The starting design is a 69-residue minibinder whose first strand pairs with a strand of its target, gamma-glutamylcyclotransferase from Candidatus Phosphoribacter hodrii.

Target: MDPSDLMLAYGTLRAGVPPYEEFDLPARETVRAGVRVPGWLFDLGAYPAARLDLAALRGERPVTATFVADVVRFGLDRPVDEALATFDEYEEVDPDSSPNIYRRLLIPLAGLGGLTDDSVGVGADLAGRWAWIYEWVGSIEDLPEVPSGDWLAR

Starting design: MRIEILAPSSSYEKAKELKDRLARENNGKLNIKIFFVDDDDDDDDVLVIIVDEDNATEEQFEELLDVLR

This is the structural model for those sequences.
Amino acid sequence: MDPSDLMLAYGTLRAGVPPYEEFDLPARETVRAGVRVPGWLFDLGAYPAARLDLAALRGERPVTATFVADVVRFGLDRPVDEALATFDEYEEVDPDSSPNIYRRLLIPLAGLGGLTDDSVGVGADLAGRWAWIYEWVGSIEDLPEVPSGDWLAR
Amino acid sequence: MRIEILAPSSSYEKAKELKDRLARENNGKLNIKIFFVDDDDDDDDVLVIIVDEDNATEEQFEELLDVLR
């Protein structure tokens, strides 16, 4: 069973961005660009680390910080479950193990909006959907923050 | 596959009730774990719900997502 064929991609999984190393990534297409996600974006050099503001994402606390992600659809060139397994390998996530440096989390798209004039946000067509995101759960203590919140504008 | 789902703390009682019911309907094979997660201070409660998706029917999983919305 495949809970969603959508992902919030904020780094090298964004469509049209080269992987940080040679890797045959599943095909993705952007269905909504420039969505602001509650949280912070940090710079690991070759790729970013996002830390979610989980309470703000669920509307239990005001949004005070966001980073930029695209909603991408996958499952285009291979079944969704095979694509997810490939993304997990790329992100070095073992879904059956607790100690990962990224975790794959399913989050609702409802309430994610554009915070600029150029951003449409999620919109009504996607508001009932859920999307995968790879959240960095390692240390951020000494990582520089991406000032714009947008990996492609750094 | 284990699925981690972000849910509001307000859904805890409904999630717990659903977990117990689905476990009975699945003859105890469906494993759902409910965790409270503090992300920066003690006043915020957020749930991460972990589901062993391999044992859930599509209908059971869709119902779970509806409850957690």
């Amino acid at each position: 069973m495949d809970p969603s064929d959508l992902m919030l991609a904020y780094g090298t999984l964004r469509a049209g961005v080269p992987p940080y190393e040679e890797f045959d990534l599943p095909a993705r297409e952007t269905v909504r660009a420039g969505v602001r996600v509650p949280g912070w974006l940090f710079d690991l050099g070759a790729y970013p680390a996002a830390r979610l503001d989980l309470a703000a994402l669920r509307g239990e606390r005001p949004v005070t910080a966001t980073f930029v992600a695209d909603v991408v659809r996958f499952g285009l060139d291979r079944p969704v479950d095979e694509a997810l397994a490939t993304f997990d390998e790329y992100e070095e996530v073992d879904p059956d193990s607790s100690p990962n440096i990224y975790r794959r989390l399913l989050i609702p798209l409802a309430g994610l909006g554009g915070l600029t004039d150029d951003s449409v946000g999620v919109g009504a067509d996607l508001a009932g959907r859920w999307a995968w995101i790879y959240e960095w759960v390692g240390s951020i203590e000494d990582l520089p923050e991406v000032p714009s919140g947008d990996w492609l504008a750094r | 596959m284990r699925i981690e789902i972000l849910a509001p703390s307000s859904s805890y009682e409904k999630a717990k009730e659903l977990k117990d019911r689905l476990a009975r309907e699945n003859n105890g094979k469906l494993n759902i774990k409910i965790f409270f997660v503090d992300d920066d201070d003690d006043d915020d409660d957020v749930l991460v719900i972990i589901v062993d998706e391999d044992n859930a029917t599509e209908e059971q999983f869709e119902e779970l997502l509806d409850v957690l919305r």

All structures and binding outcomes here are computed rather than measured. Residues belong to the binder unless marked as the target's.

Glu4 and Leu6 form backbone hydrogen bonds with target Leu106, and Leu6 nestles among target Leu54, Leu57, Arg58 and Ile107. Ile3, Ile5, Phe61 and Leu65 cover a nonpolar patch that includes target Pro3, Leu106, Trp130 and Trp132. Asp40 forms a salt bridge with target Arg61.

## Trial 1: Glu4Leu/Asp44Glu

Glu4 pairs through its backbone with target Leu106, while Asp44, in the third strand, has no lasting contact. How does binding shift, if at all?

Result: Predicted binding shifts sharply downward, and no reliable complex emerges. Neither mutation can be blamed separately, and the starting design remains the running best.

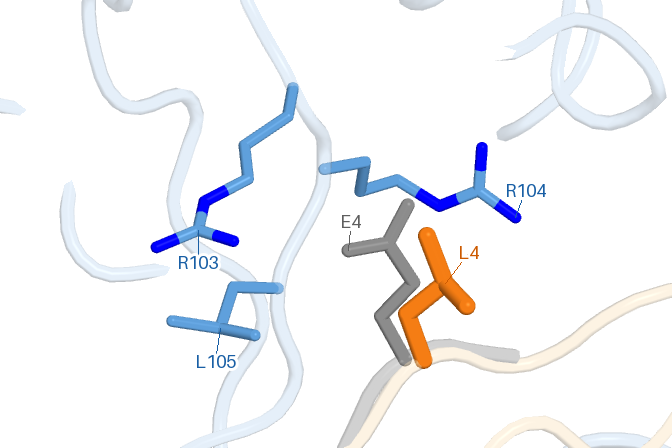
Glu4Leu, overlaid on the earlier pose near target Arg103, Arg104 and Leu105, with the old side chain gray, the new one orange and target residues blue. Here and below, any dashes link polar atoms that lie close in one sampled model; the text follows the consensus of the predictions, so the two can differ.

## Trial 2: Val48Glu/Leu65Phe

Val48, in the third strand, grazes target Arg103, and Leu65, in the second helix, rests on target Trp130. Which way does affinity move?

Result: Far downward in the prediction, with the binder's placement uncertain. A charge in a nonpolar strand position or a bulky ring against the tryptophan could be responsible.

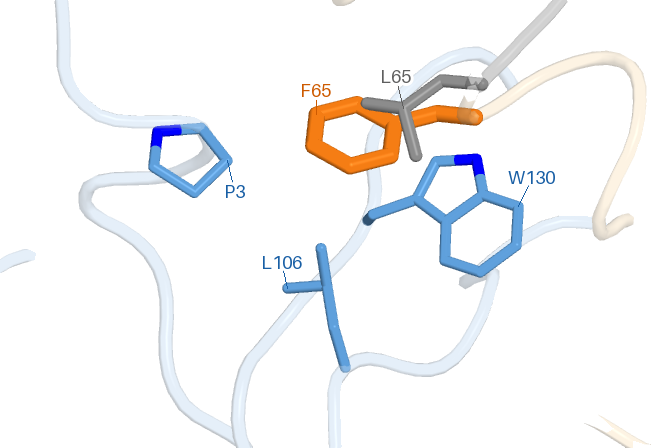
Leu65Phe with target Pro3, Leu106 and Trp130.

## Trial 3: Ser9Ala

Ser9, in the first helix, lightly touches target Glu60. How would you characterise this mutation's effect?

Result: Favourable: predicted binding improves, and this becomes the running best. Ala9 makes the same faint contact, so the interface offers no clear explanation. Alanine's preference for helices may steady the binder.

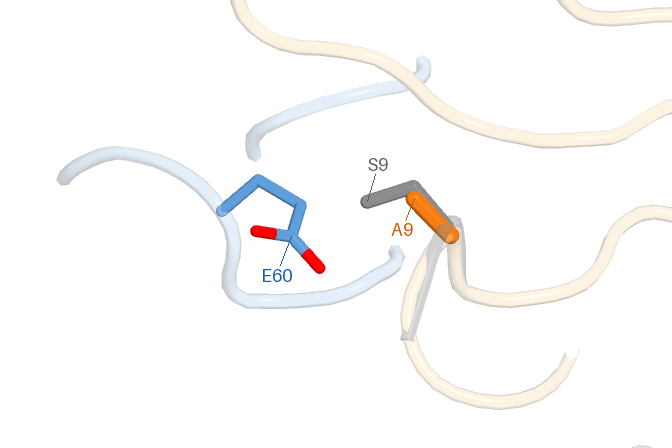
Ser9Ala beside target Glu60.

## Trial 4: Pro8Ser/Glu53Ser

Both positions lie in loops. Pro8 leans on target Arg58, and Glu53 meets target Met1 near the like charge of target Asp2. Is the pair beneficial, detrimental or neutral?

Result: Neutral as modelled, so the running best stands. Ser8 hydrogen-bonds to target Glu60, and Ser53 scarcely reaches target Met1. Leu6 gains contact with target Leu105 but loses its backbone hydrogen bond to target Arg58. Gains and losses may cancel.

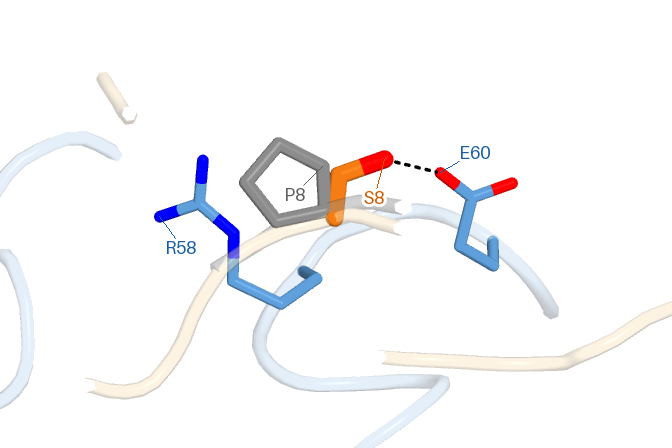
Pro8Ser with target Arg58 and Glu60.

## Trial 5: Phe61Tyr

Phe61, in the second helix, sits against target Met1, Pro3 and Leu106. Would tyrosine disrupt binding?

Result: Yes, predicted binding is severely disrupted, leaving no dependable pose. Tyrosine adds only a hydroxyl, which suggests that these nonpolar surroundings lack either room or a hydrogen-bond partner for it.

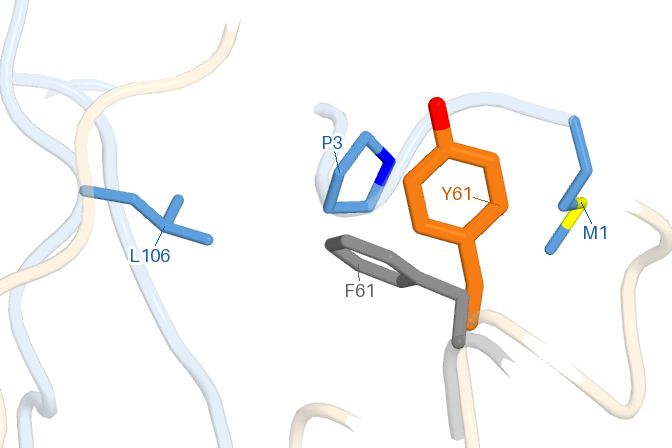
Phe61Tyr with target Met1, Pro3 and Leu106.

## Trial 6: Glu4Tyr/Arg69Asn

In the running best, Glu4 adds a salt bridge with target Arg103 to its strand pairing. The terminal Arg69 hydrogen-bonds to target Arg58 and Gly128. Does binding shift?

Result: It is predicted to fall steeply, and the binder cannot be placed with confidence. Losing the salt bridge or arginine's reach to the target backbone could matter, but the effects are not separated.

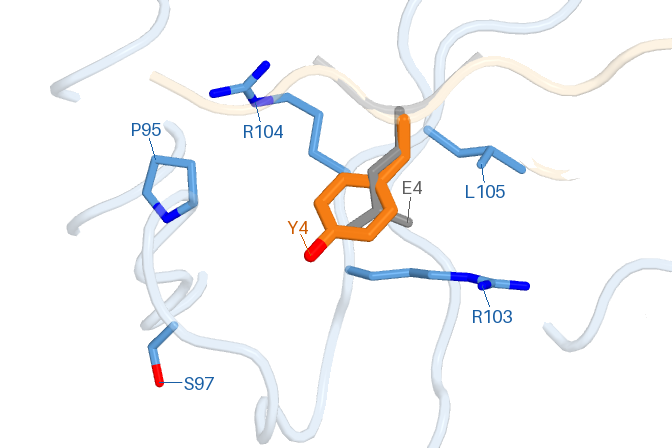
Glu4Tyr near target Pro95, Arg103 and Leu105.

## Trial 7: Glu4Pro

Glu4, with its links to target Arg103 and Leu106, now changes alone. In which direction does affinity move?

Result: Downward, by prediction. Pro4 keeps a backbone hydrogen bond with target Leu106, and both it and Leu6 touch target Leu105, but the salt bridge is gone. Proline also lacks an amide hydrogen and probably suits this strand poorly.

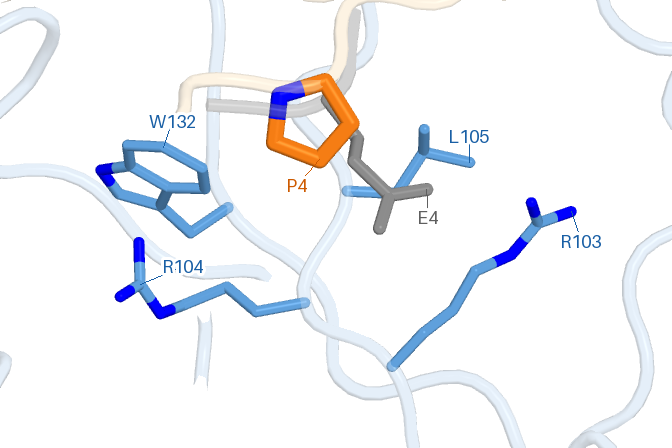
Glu4Pro with target Arg103, Arg104, Leu105 and Trp132.

## Trial 8: Glu4Asp/Leu6Phe

Glu4 reaches target Arg103, while Leu6 fills the site formed by target Leu54, Leu57, Arg58 and Ile107. What is the effect on binding?

Result: Unfavourable: modelled binding suffers. Asp4 keeps the backbone bond but lacks the salt bridge. Phe6 lies against target Leu54, Arg103 and Leu105, without leucine's backbone bonds. Val46 loses target Leu54 and Arg58, and Asp39 loses target Arg61. The ring may fit badly, though the shorter acid could also contribute.

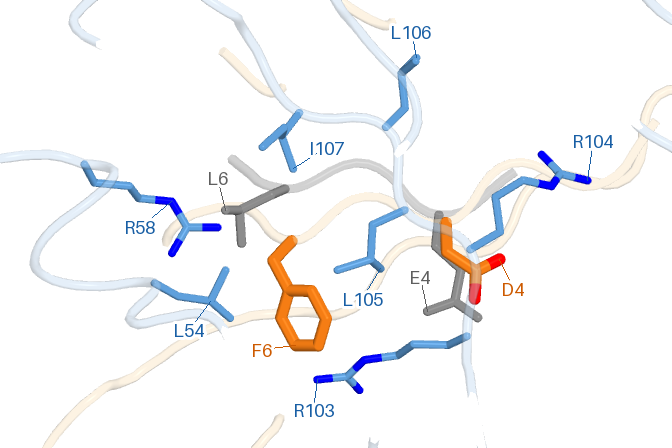
Glu4Asp/Leu6Phe with target Leu54, Arg58, Arg103, Leu105 and Ile107.

## Trial 9: Ile5Phe

Ile5, in the first strand, contacts target Leu106 and Trp130. Which label fits: beneficial, detrimental or neutral?

Result: Strongly detrimental in the prediction, with no trustworthy bound arrangement. Both side chains are hydrophobic, so shape is the likely issue: a ring may not fit where branched isoleucine does.

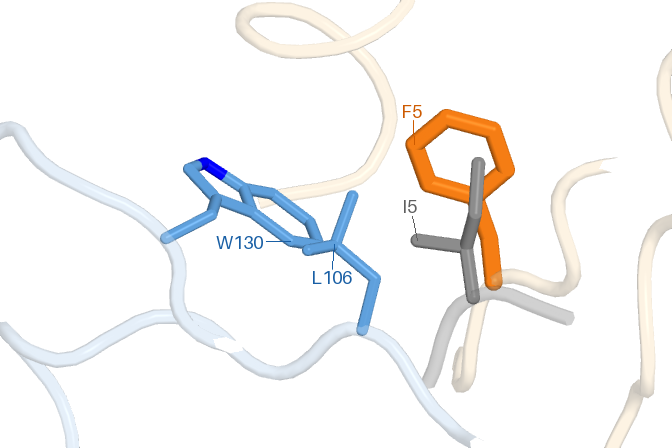
Ile5Phe with target Leu106 and Trp130.

## Trial 10: Leu65Ala/Arg69Tyr

Leu65 lies on target Trp130, and nearby Arg69 hydrogen-bonds to target Arg58 and Gly128. Would this pair disrupt binding?

Result: Yes, computed binding drops greatly and the pose is unresolved. Alanine may leave a gap by the tryptophan, and tyrosine may fail to replace arginine's bonding.

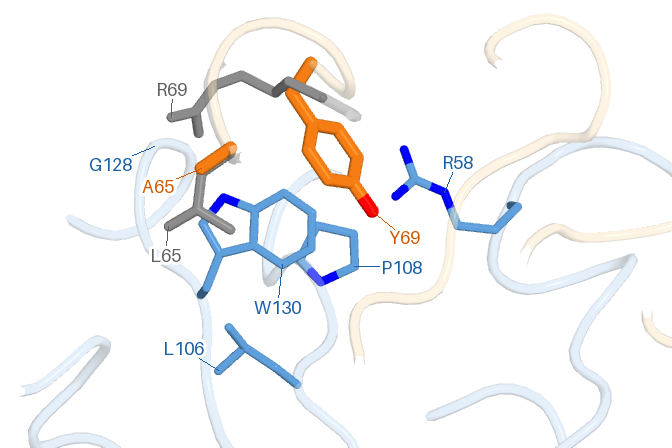
Leu65Ala/Arg69Tyr, overlaid on the earlier pose, with target Arg58, Gly128 and Trp130.

## Trial 11: Glu58Arg/Leu65Arg

Along the second helix, Glu58 touches target Met1 and Leu65 touches target Trp130. How does binding shift, if at all?

Result: Far downward as modelled, without a credible complex. Phenylalanine, alanine and arginine at position 65 all accompany large losses. That suggests leucine's size and nonpolar character matter, although it never changes alone.

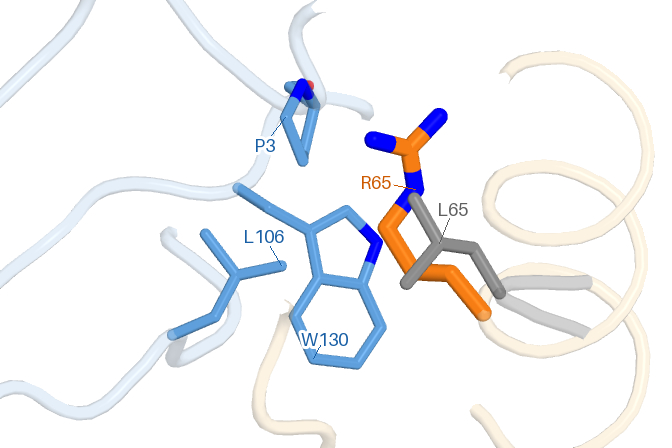
Leu65Arg, overlaid on the earlier pose, with target Pro3, Leu106 and Trp130.

## Trial 12: Pro8Tyr/Val48Glu

Pro8 rests on target Arg58 just after the first strand, and Val48 skims target Arg103. Where does affinity go?

Result: Predicted affinity goes steeply down, and no placement is convincing. Both pairs containing Val48Glu fare badly, hinting that the charge unsettles the binder's fold, but its partners could also be responsible.

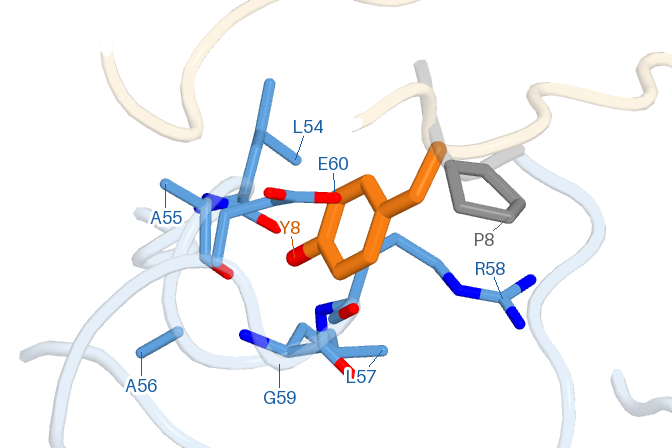
Pro8Tyr, overlaid on the earlier pose, beside target Leu54 through Glu60.

## Trial 13: Asp45Ala/Glu58Lys

Asp45, in the third strand, just reaches target Glu60, and Glu58 lies against target Met1. How would you describe the effect?

Result: Favourable: computed binding improves, and both mutations join the running best. The new residues keep the same contacts, while Glu53 loses its packing against target Met1. Less repulsion from acidic target residues is plausible, but the contacts do not establish a cause.

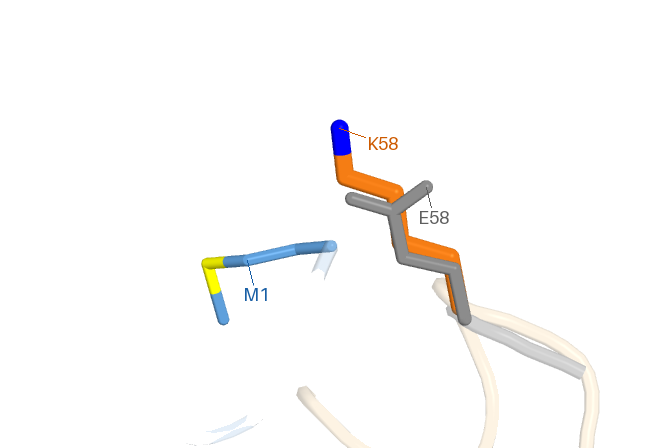
Glu58Lys beside target Met1.

## Trial 14: Ile3Val/Asp44Thr

Ile3, in the first strand, touches target Pro3 and Trp132. Asp44 now forms a salt bridge with target Arg61. Beneficial, detrimental or neutral?

Result: Beneficial in the prediction, giving a new running best. Val3 contacts target Leu106 and Trp132, and Thr44 meets target Ala55 and Glu60. Binder Met1 gains target Trp132 and Glu53 regains target Met1, while Arg2 loses a hydrogen bond to target Pro95. Both new residues suit strands, and together their packing may outweigh the lost polar bonds.

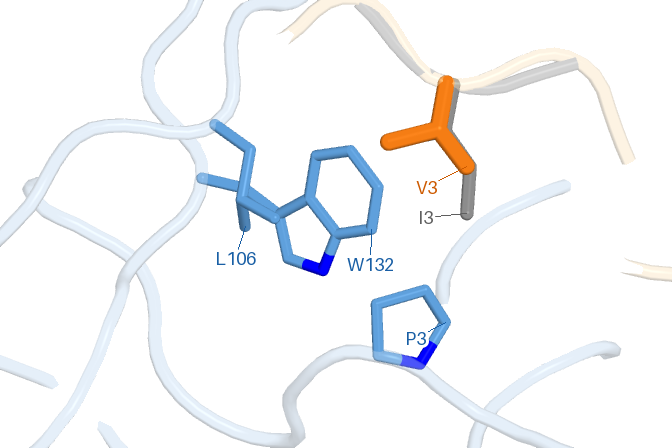
Ile3Val with target Pro3, Leu106 and Trp132.

## Trial 15: Met1Tyr/Ser10Arg

Binder Met1 tucks against target Pro3, Leu84 and Trp132. Ser10, in the first helix, brushes target Glu60. Would these mutations disrupt binding?

Result: Yes, a large loss is predicted, with no reliable pose. Tyrosine may be too rigid for methionine's site, or arginine may disturb the start of the helix.

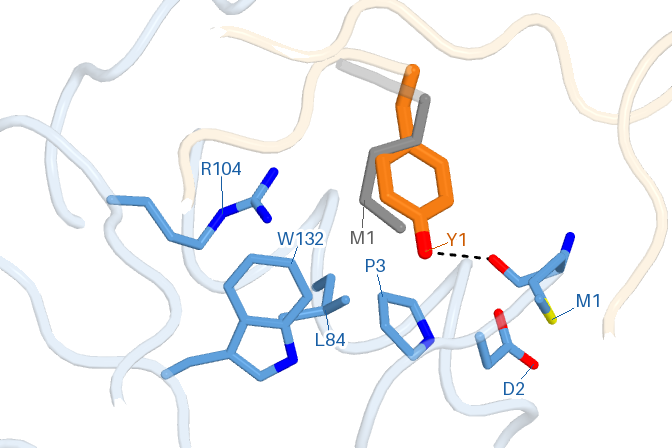
Met1Tyr with target Pro3, Leu84, Arg104 and Trp132.

## Trial 16: Glu53Phe/Leu68Ala

Glu53 touches target Met1 from a loop. Leu68, ending the second helix, bonds through its backbone to target Arg58. How does binding shift?

Result: Predicted binding shifts upward, and the pair enters the running best. Phe53 spreads over target Met1, Asp2 and Pro3, while Ala68 keeps the backbone bond and meets target Trp130. Binder Met1 gains target Asp81, and Arg2 gains a backbone bond to target Arg104. Glu4 loses its salt bridge, and Phe61 loses target Met1. Broader cover from the ring and a closer approach by the helix could each help.

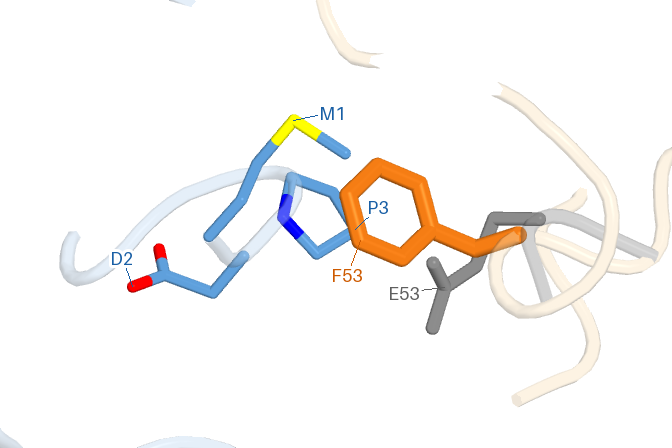
Glu53Phe with target Met1, Asp2 and Pro3.

## Trial 17: Glu4Ile

Glu4 now holds only its backbone pairing with target Leu106. Which way does affinity move?

Result: Far downward, as computed. Ile4 keeps the pairing and touches target Leu105, and Phe61 gains target Leu106, but Arg2 loses its bond to target Arg104. These contacts hardly explain so large a drop. Since every variant replacing Glu4 fares worse, a long acidic side chain may suit the nearby target arginines even without a steady salt bridge.

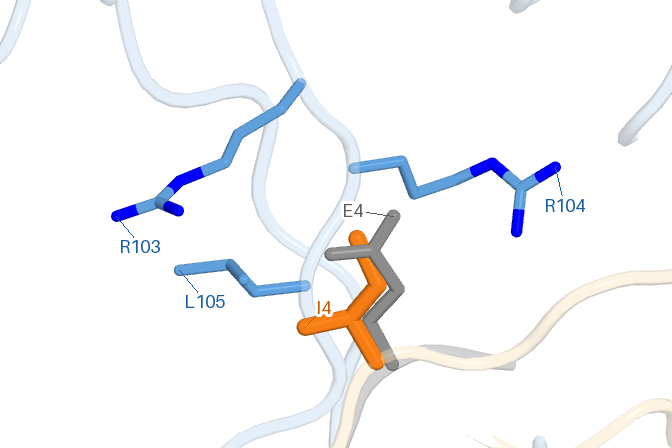
Glu4Ile with target Arg103, Arg104 and Leu105.

## Trial 18: Lys58Glu

Lys58 rests on target Met1, and this mutation restores the original glutamate. How would you characterise the effect?

Result: Neutral: predicted binding is essentially unaltered, and the running best keeps lysine. Glu58 makes the same contact, so charge here seems unimportant. This points to Asp45Ala as the likelier contributor in trial 13, although the surrounding design has since changed.

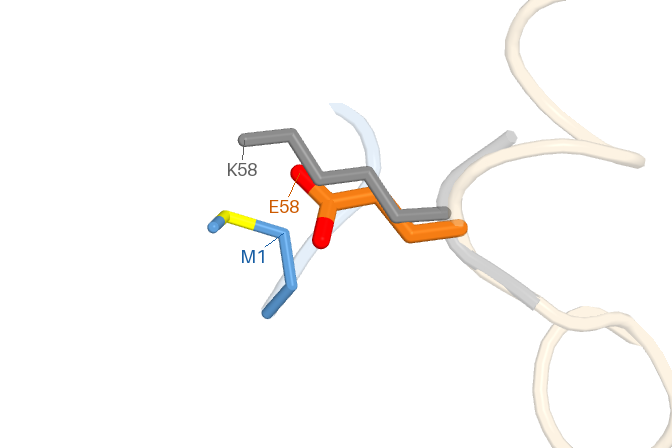
Lys58Glu beside target Met1.

## The final design

The overall best comes from trial 16 and carries Ile3Val/Ser9Ala/Asp44Thr/Asp45Ala/Glu53Phe/Glu58Lys/Leu68Ala. Its predicted binding is far better than the starting design's, and its interface is modelled with confidence.

Final design: MRVEILAPASSYEKAKELKDRLARENNGKLNIKIFFVDDDDDDTAVLVIIVDFDNATKEQFEELLDVAR

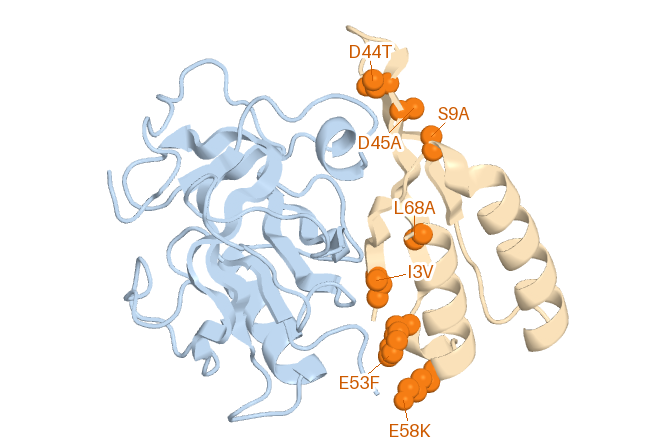
The final complex, with the target pale blue, the binder pale orange and side chains that differ from the start as orange spheres.

The predictions favour a binder strand paired with target Leu106 through positions 4 and 6. Along it they prefer glutamate at 4 and branched aliphatic side chains elsewhere: Val3 by target Trp132, Ile5 on target Trp130, and Leu6 among target Leu54, Leu57, Arg58 and Ile107. Binder Met1, Phe61 and Leu65 extend the nonpolar cover. At the edges, Asp39 and Asp42 pair with target Arg61, and Arg69 bonds to target Arg58 and Gly128.

Alanine is favoured at 9. So are small uncharged residues at 44, 45 and 68 and an aromatic ring at 53, though these, like Val3, have support only from paired mutations. The predictions argue against replacing Glu4, putting a ring at 5 or adding a hydroxyl at 61. More tentatively, they discourage rings at 1 and 6, a charge at 48, and replacing Leu65 or Arg69.